# Mutating a nanobody against an Austwickia amidohydrolase-related protein

The target was an amidohydrolase-related domain-containing protein from Austwickia sp., possibly just one domain of it, and the binder was a nanobody (VHH). All structures and effects on binding were computed, not measured.

Target sequence: MNGYVLNDRAVVNAYGLIEDKRFVVGTDWDSSHPTPADQAAFLEAHSWDTFALWHLAVDEGAAEETMARHQFAVGDFTRVHRSALVRCVERARAGQHHVLEEAAQELLHRLDTKAGIDLGK

Starting nanobody: QVQLVESGGGLVQAGGSLRLSCAASGSTSSLSSMGWYRQAPGKERELVAAIFISLGLTYYADSVKGRFTISRDNAKNTVYLQMNSLKPEDTAVYYCAALNLSVSKTYWGQGTQVTVSS

Structure prediction before any mutation:
């Protein structure tokens, strides 16, 4: 039984990126997510703490300083992707991770509001 | 469904403090977050601070970190914004907002004017 723990700092970081309009809509997350090589390159230039800011969850069952420890990616290390947040909601819902689902839904709603996607009719 | 009433705005000298209040009424048990936005003339409305009710997290814009504090009185369904060390750049109409995630609806107050003079 894997326990994902919400990364509070990642939620706040993503919120700030969204408010600064550092996000993209209209991508396909399967095509857009960083590859293992992209992740390794990021870690050569940045700390594990900075890597963690791009992931909503910590898998406490995984070893420290591993990519597997950081789950529920929200973007590409430059911008938050709407498609990544949608994937986070879907994955959290399927795994019954209610806290993660709520966090991803808040971020997605804020992104959509900032982008003008869900303005009322 | 949800009504938001702001109070506490006014005129204050730079370096001073104000405390804004936002009382929520109606279907408040369904709210996922509440926050404060501000809009200065000729500028877009910007998020100042938010409280995530069930998550227990807070967000602050960089421009107000260390000076403003958002808090919530659970018993009164009221959210506060304590604004310290106020600057002329904080002059704006401040709006309370509340989000119901289940229906993706944001509710807005009518706003309260904050004016910071030098």
């Amino acid at each position: 039984m894997n326990g994902y723990v919400l990364n509070d700092r990642a939620v706040v970081n993503a919120y700030g990126l969204i408010e600064d309009k550092r996000f993209v809509v209209g991508t396909d997350w399967d095509s857009s997510h960083p590859t293992p090589a992209d992740q390794a390159a990021f870690l050569e230039a940045h700390s594990w703490d900075t890597f963690a800011l791009w992931h909503l969850a910590v898998d406490e069952g995984a070893a420290e300083e591993t990519m597997a420890r950081h789950q529920f990616a929200v973007g590409d290390f430059t911008r938050v992707h709407r498609s990544a947040l949608v994937r986070c909601v879907e994955r959290a819902r399927a795994g019954q991770h209610h806290v993660l689902e709520e966090a991803a839904q808040e971020l997605l709603h804020r992104l959509d509001t900032k982008a003008g996607i869900d303005l009322g009719k | 469904q949800v009504q938001l009433v702001e109070s506490g705005g006014g005129l204050v000298q730079a370096g001073g403090s104000l405390r804004l209040s936002c009382a929520a009424s109606g279907s408040t048990s369904s709210l996922s977050s509440m926050g404060w936005y501000r809009q200065a003339p000729g500028k877009e409305r910007e998020l100042v601070a938010a409280i995530f009710i069930s998550l227990g997290l807070t967000y602050y814009a960089d421009s107000v970190k260390g000076r403003f504090t958002i808090s919530r009185d659970n018993a009164k369904n009221t959210v506060y914004l304590q604004m310290n060390s106020l600057k002329p750049e904080d002059t704006a109409v401040y709006y309370c907002a509340a989000l119901n995630l289940s229906v993706s609806k944001t509710y807005w107050g009518q706003g309260t004017q904050v004016t910071v003079s030098s």

Residues are numbered sequentially along each chain, not by an antibody scheme.

The nanobody began against a largely helical surface. In CDR2, F52, L55, L57 and Y59 lay across the target's D8–E19 and E102–E106 stretches, and S54 hydrogen-bonded to target E102. CDR1's S32 and S33 hydrogen-bonded to target E106, while CDR3's L99, L101 and T106 gathered around target H109. From the framework, Y37 reached target R110, L47 rested on target Y15 and E19, and E44 formed a salt bridge with target K21.

Mutations always refer to the nanobody. Each mutant was made from, and compared with, the baseline, meaning the best design up to that point.

## Mutant 1: S54R and L57I

In CDR2, S54 had hydrogen-bonded to target E102, and L57 had rested against target D8 and V11. The pair was computed to be favorable and became the baseline.

R54 formed a salt bridge with E102, and I57 kept the leucine's partners. Nanobody F52 also reached target V11, while L55 lost target E102. The new charge pairing was a plausible source of the gain, though its effect was not separated from that of I57.

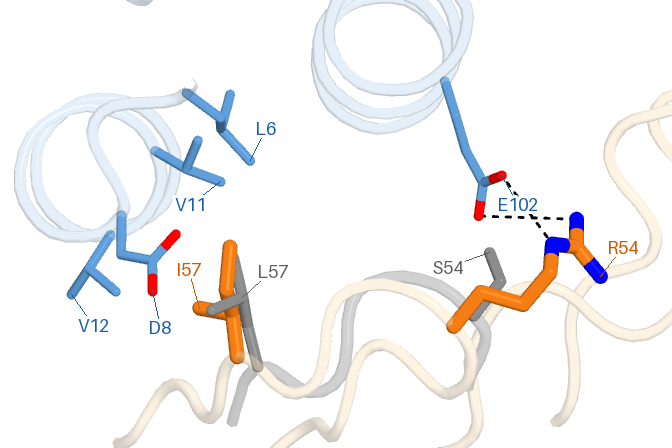
S54R and L57I are shown near target D8, V11 and E102, with old side chains gray, new ones orange and target residues blue. These views use one predicted model apiece and draw its polar contacts as dashes; the text goes by what most predictions agree on, which may be fewer bonds.

## Mutant 2: R54K and Y59H

R54 had supplied the salt bridge to target E102, and Y59 had covered target Y15, G16 and E19. This mutant came out far behind in the prediction and was discarded.

The complex could not be modelled reliably, so no new contacts could be read. Lysine keeps the charge, whereas histidine is smaller and more polar than tyrosine, but either change could have contributed.

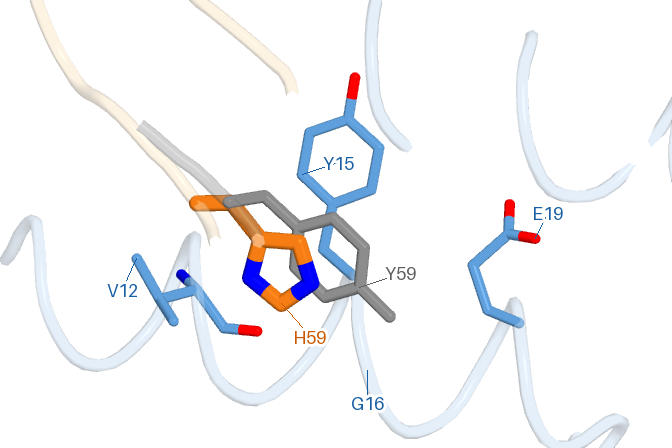
Y59H is shown beside target Y15, G16 and E19.

## Mutant 3: F52L and I57V

F52 had lain against target V11, Y15 and E106, and I57 against target D8 and V11. By the score, the mutant was about level with the baseline, which was retained.

L52 still met Y15 and E106, though not V11, and V57 kept both partners. Somewhat smaller hydrophobic side chains apparently sufficed here, so an aromatic ring at 52 did not seem essential.

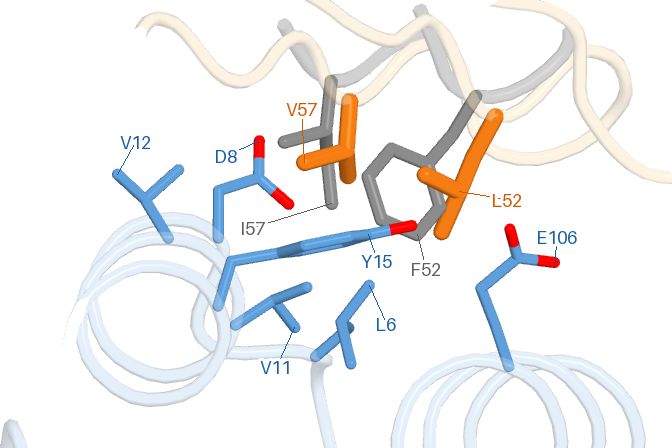
F52L and I57V are shown with target D8, V11, Y15 and E106.

## Mutant 4: R54G and Y59I

R54 had paired with target E102, while Y59 had spanned target Y15, G16 and E19. The combination was computed to be unfavorable and was dropped.

G54 only grazed E102, and I59 retained just Y15. Glycine has no side chain to form a salt bridge, and isoleucine lacks tyrosine's reach, so both losses could have mattered.

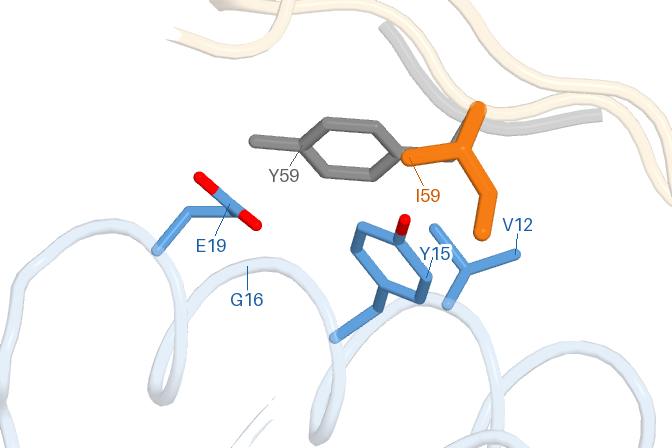
Y59I is shown next to target Y15, G16 and E19.

## Mutant 5: F52W and R54K

F52 had touched target V11, Y15 and E106, near the bridge between nanobody R54 and target E102. The mutant was inferior by the score, and the baseline stood.

K54 preserved the salt bridge, but W52 traded Y15 and E106 for target E102 and A103. Nanobody L47, L55 and I57 lost their contacts with target Y15, A103 and V11, respectively. The larger ring may have unsettled its neighbors, although a cost from lysine could not be excluded.

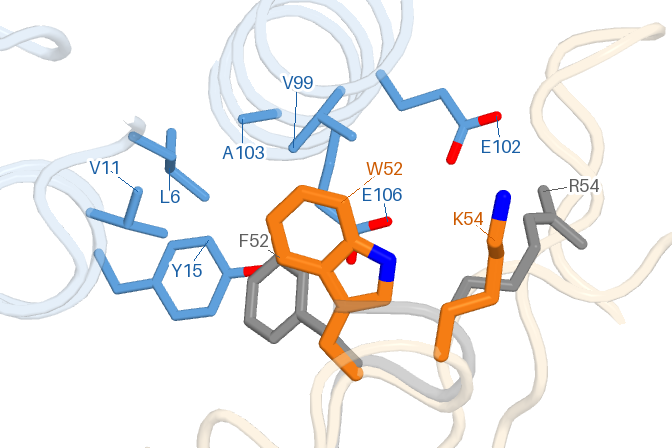
F52W and R54K are shown among target V11, Y15, E102, A103 and E106.

## Mutant 6: F52M and Y59S

Both aromatic residues had leaned on target Y15, with F52 also meeting target V11 and E106, and Y59 meeting target G16 and E19. The prediction put this mutant far behind, and it was not kept.

M52 held all of phenylalanine's partners, whereas S59 kept only Y15. In the framework, Y37 no longer lay against target R110, nor L47 against Y15. This pattern suggested, without isolating it, that shrinking position 59 was the costlier change.

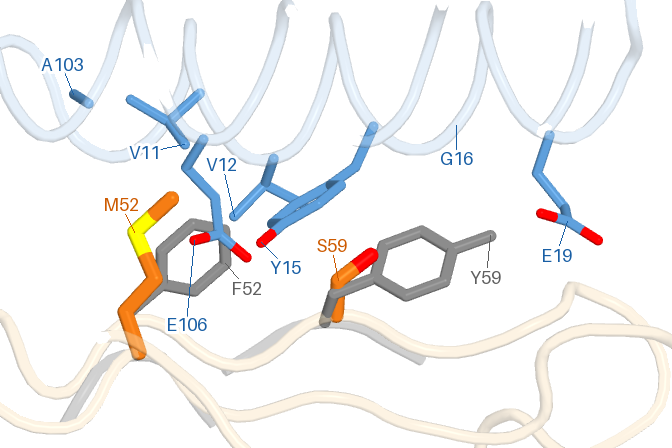
F52M and Y59S are shown with target V11, Y15, G16, E19 and E106.

## Mutant 7: S32G and L55I

S32 in CDR1 had hydrogen-bonded to target E106, and L55 in CDR2 had touched target L6 and A103. These mutations came out behind in the prediction and were set aside.

G32 was left with little contact, and I55 moved from L6 toward target V99 and E102 while keeping A103. Nanobody L99 gained target E106, and L101 gained target E102. The extra packing may not have compensated for the missing serine hydroxyl or the different branching at 55.

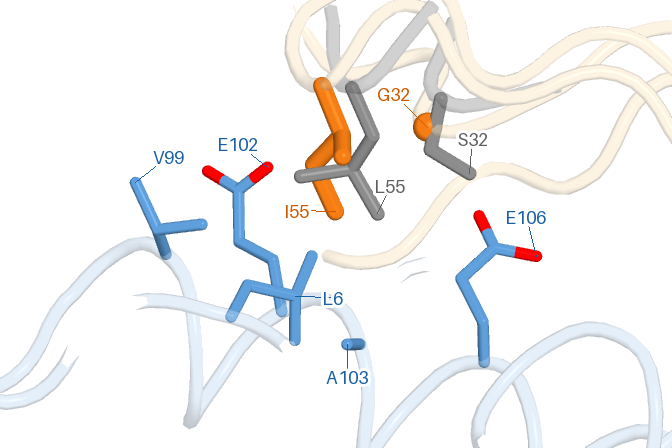
S32G and L55I are shown near target L6, V99, E102, A103 and E106.

## Mutant 8: I57N and T58V

I57 had sat against target D8 and V11, while its CDR2 neighbor T58 had only brushed target V12. The pair was computed to be strongly unfavorable and was rejected.

No dependable binding arrangement emerged. A polar amide would be expected to suit V11 less well than leucine, isoleucine or valine, but T58V might also have disturbed the loop.

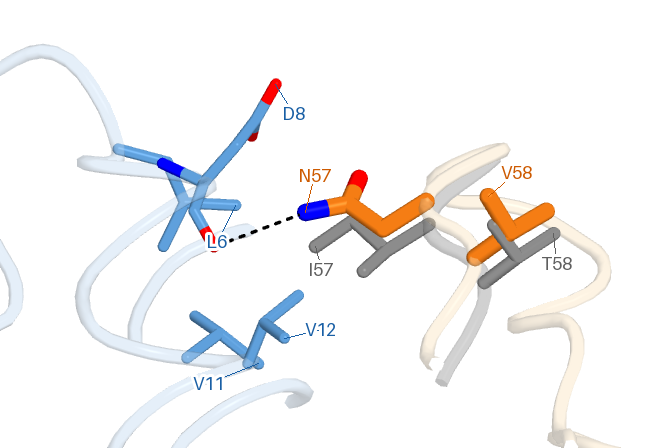
I57N and T58V are shown beside target D8, V11 and V12.

## Mutant 9: F52S and L55P

F52 had contacted target V11, Y15 and E106, and L55 had contacted target L6 and A103. The result was inferior by the score, leaving the baseline unchanged.

S52 scarcely reached the target, and P55 kept only L6. Nanobody S33 gained a hydrogen bond to target R110, and L99 met target E106. However, S32 lost its hydrogen bond, and Y37 and L47 lost packing against target R110 and Y15. Reduced hydrophobic bulk and proline's backbone constraint were both plausible causes.

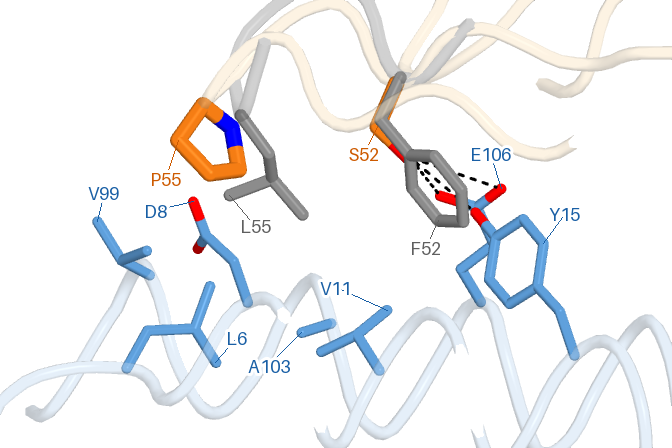
F52S and L55P are shown with target L6, V11, Y15, A103 and E106.

## Mutant 10: F52T and Y59F

F52 had linked target V11, Y15 and E106, while Y59 had extended over target Y15, G16 and E19. This mutant fell behind in the prediction and was not carried forward.

T52 made only glancing contact, and F59, lacking the hydroxyl, kept Y15 and G16 but lost E19. Nanobody S33 gained a hydrogen bond to target R110 as Y37 lost its packing there. Like serine, threonine may have been too small and polar for position 52.

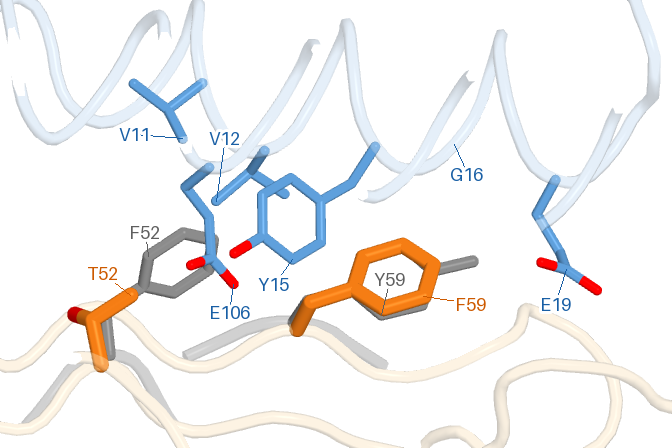
F52T and Y59F are shown near target V11, Y15, G16, E19 and E106.

## Mutant 11: F52W and R54Y

F52 had nestled against target V11, Y15 and E106, and R54 had bridged to target E102. The mutant was far inferior by the score and was discarded.

Its placement on the target was too uncertain to interpret. W52 had cost less alongside K54 in mutant 5, which suggested that lysine suited position 54 better than a bulky, uncharged tyrosine, probably because it could pair with E102.

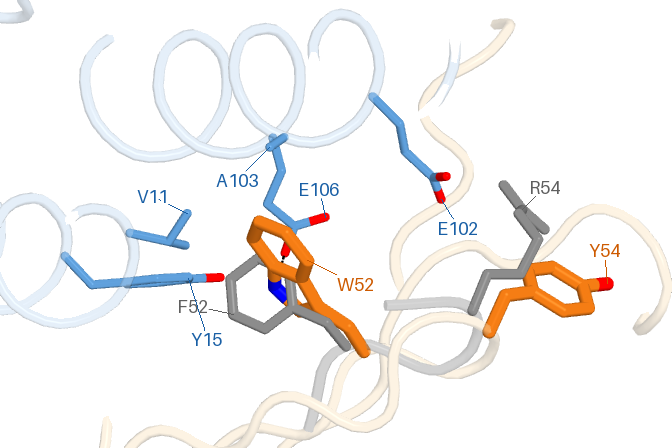
F52W and R54Y are shown with target V11, Y15, E102 and E106.

## Mutant 12: G56R and V103I

Neither G56 in CDR2 nor V103 in CDR3 had touched the target consistently. Together, the mutations came out ahead in the prediction and entered the baseline.

R56 and I103 made no lasting contact either. Nanobody L55 regained target E102, while F52 lost target V11. The contacts did not explain the gain, although an indirect effect on loop shape was possible.

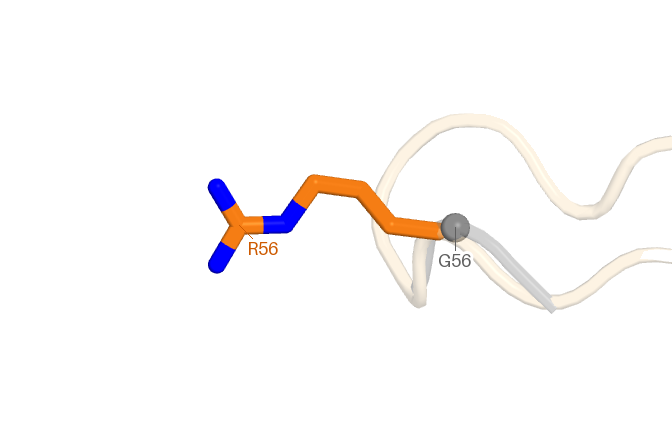
G56R is shown with no target residue close enough to be drawn.

## Mutant 13: L55I and S104A

L55 had rested on target E102 and A103, while S104 in CDR3 had skimmed target H109 and L119. The change was computed to be unfavorable, so the baseline stayed.

I55 kept both partners and added target V99, and A104 remained peripheral. The contacts offered no clear explanation. Since mutant 7 also carried L55I, leucine's shape may have fitted better, though neither mutant tested this alone.

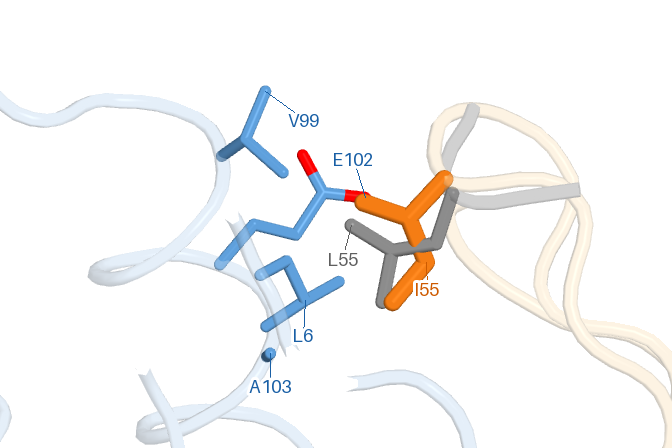
L55I is shown beside target V99, E102 and A103.

## Mutant 14: S104R and T106D

In CDR3, S104 had lightly touched target H109 and L119, and T106 had by now only faint contact with H109. This mutant was superior by the score and became the baseline.

Nanobody D106 hydrogen-bonded to H109, while R104 merely grazed it. A carboxylate is a good acceptor for a histidine NH, making D106 the likelier contributor, although R104 may also have helped.

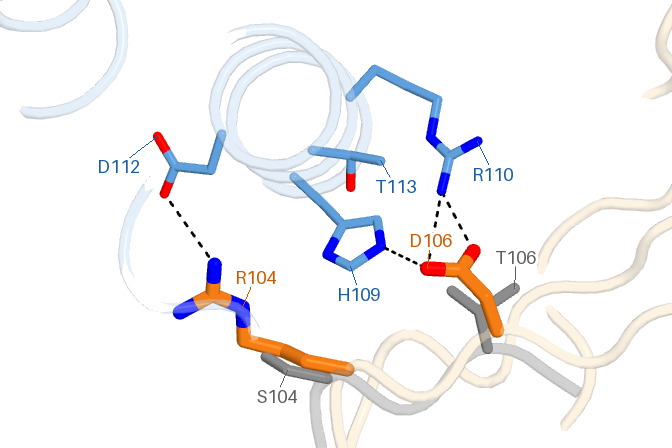
S104R and T106D are shown near target H109, R110 and T113.

## Mutant 15: I57Y and K105H

I57 had lain against target D8 and V11, and K105 in CDR3 had just reached target K121. The pair was computed to be highly unfavorable and was dropped.

Y57 kept D8 but lost V11, and H105 had no persistent partner. With position 105 so peripheral, a poor fit of the large ring at 57 seemed the more likely cause.

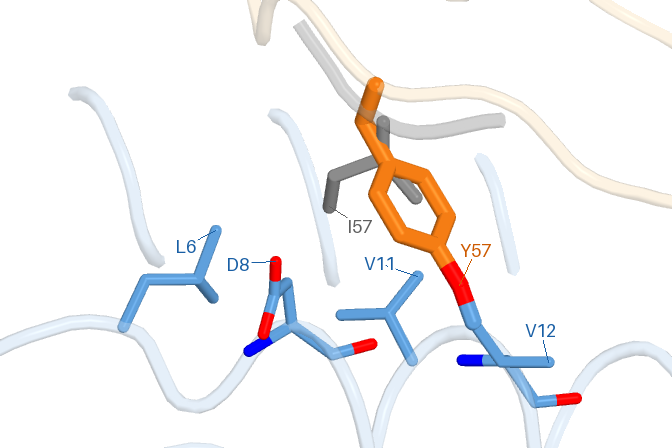
I57Y is shown next to target D8, V11 and V12.

## Mutant 16: N100E and D106E

In CDR3, N100 had made no regular target contact, and D106 had hydrogen-bonded to target H109. The prediction showed essentially no difference, and the baseline was kept.

Nanobody E106 preserved the bond to H109, E100 found no stable partner, and Y37 lost its hydrogen bond to target R110. Either acidic side chain appeared able to serve H109.

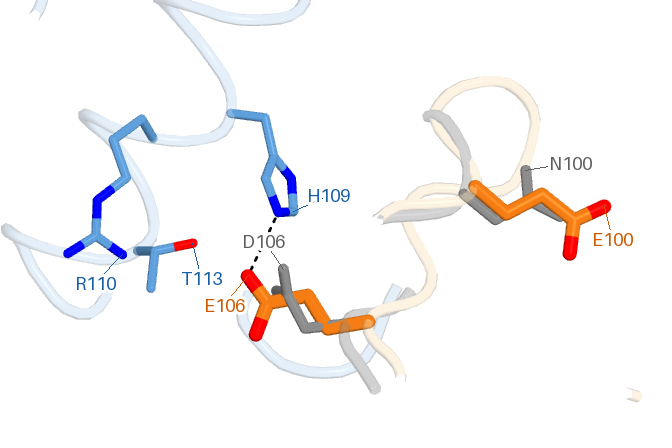
N100E and D106E are shown with target H109, R110 and T113.

## The final design and what the target favors

The best design was mutant 14, carrying S54R, G56R, L57I, V103I, S104R and T106D. It came out far ahead of the start in the prediction, with a confidently modelled interface.

Final nanobody: QVQLVESGGGLVQAGGSLRLSCAASGSTSSLSSMGWYRQAPGKERELVAAIFIRLRITYYADSVKGRFTISRDNAKNTVYLQMNSLKPEDTAVYYCAALNLSIRKDYWGQGTQVTVSS

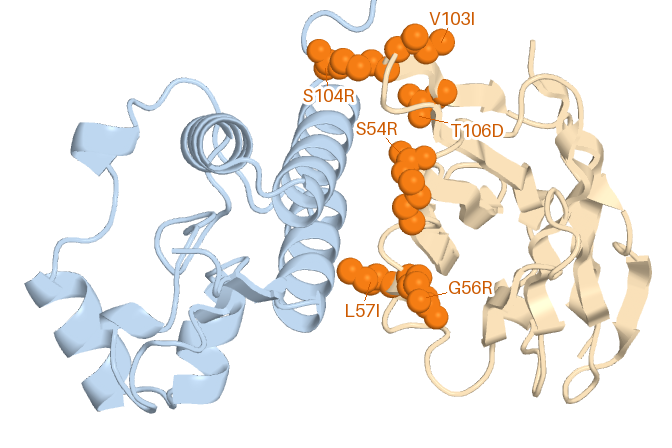
The whole final complex is shown with the target pale blue, the nanobody pale orange and the side chains that differ from the start as orange spheres.

Because mutations came in pairs, preferences at individual positions remained inferences. In CDR2, the predictions favored arginine at 54 opposite target E102, leucine at 55 against target V99, E102 and A103, and a compact aliphatic residue at 57 against target D8 and V11. Around target Y15, they favored phenylalanine or leucine at nanobody position 52 and tyrosine at 59.

In CDR3, they favored an acidic residue at 106 facing target H109, with L99 and L101 packing along the same helix. The final interface also kept the polar links from nanobody S32 and S33 to target E106, Y37 to target R110, and E44 to target K21, along with L47 against target Y15 and E19. Of these supporting positions, only 32 was varied. Nanobody R56, I103 and R104 were carried forward without a clear contact role.

The predictions disfavored designs with tryptophan or a small polar residue at 52, isoleucine or proline at 55, asparagine or tyrosine at 57, or any tested replacement of R54 or Y59. Overall, they favored closely fitted hydrophobic side chains around target V11, Y15 and A103, flanked by a positive partner for E102 and a hydrogen-bond acceptor for H109.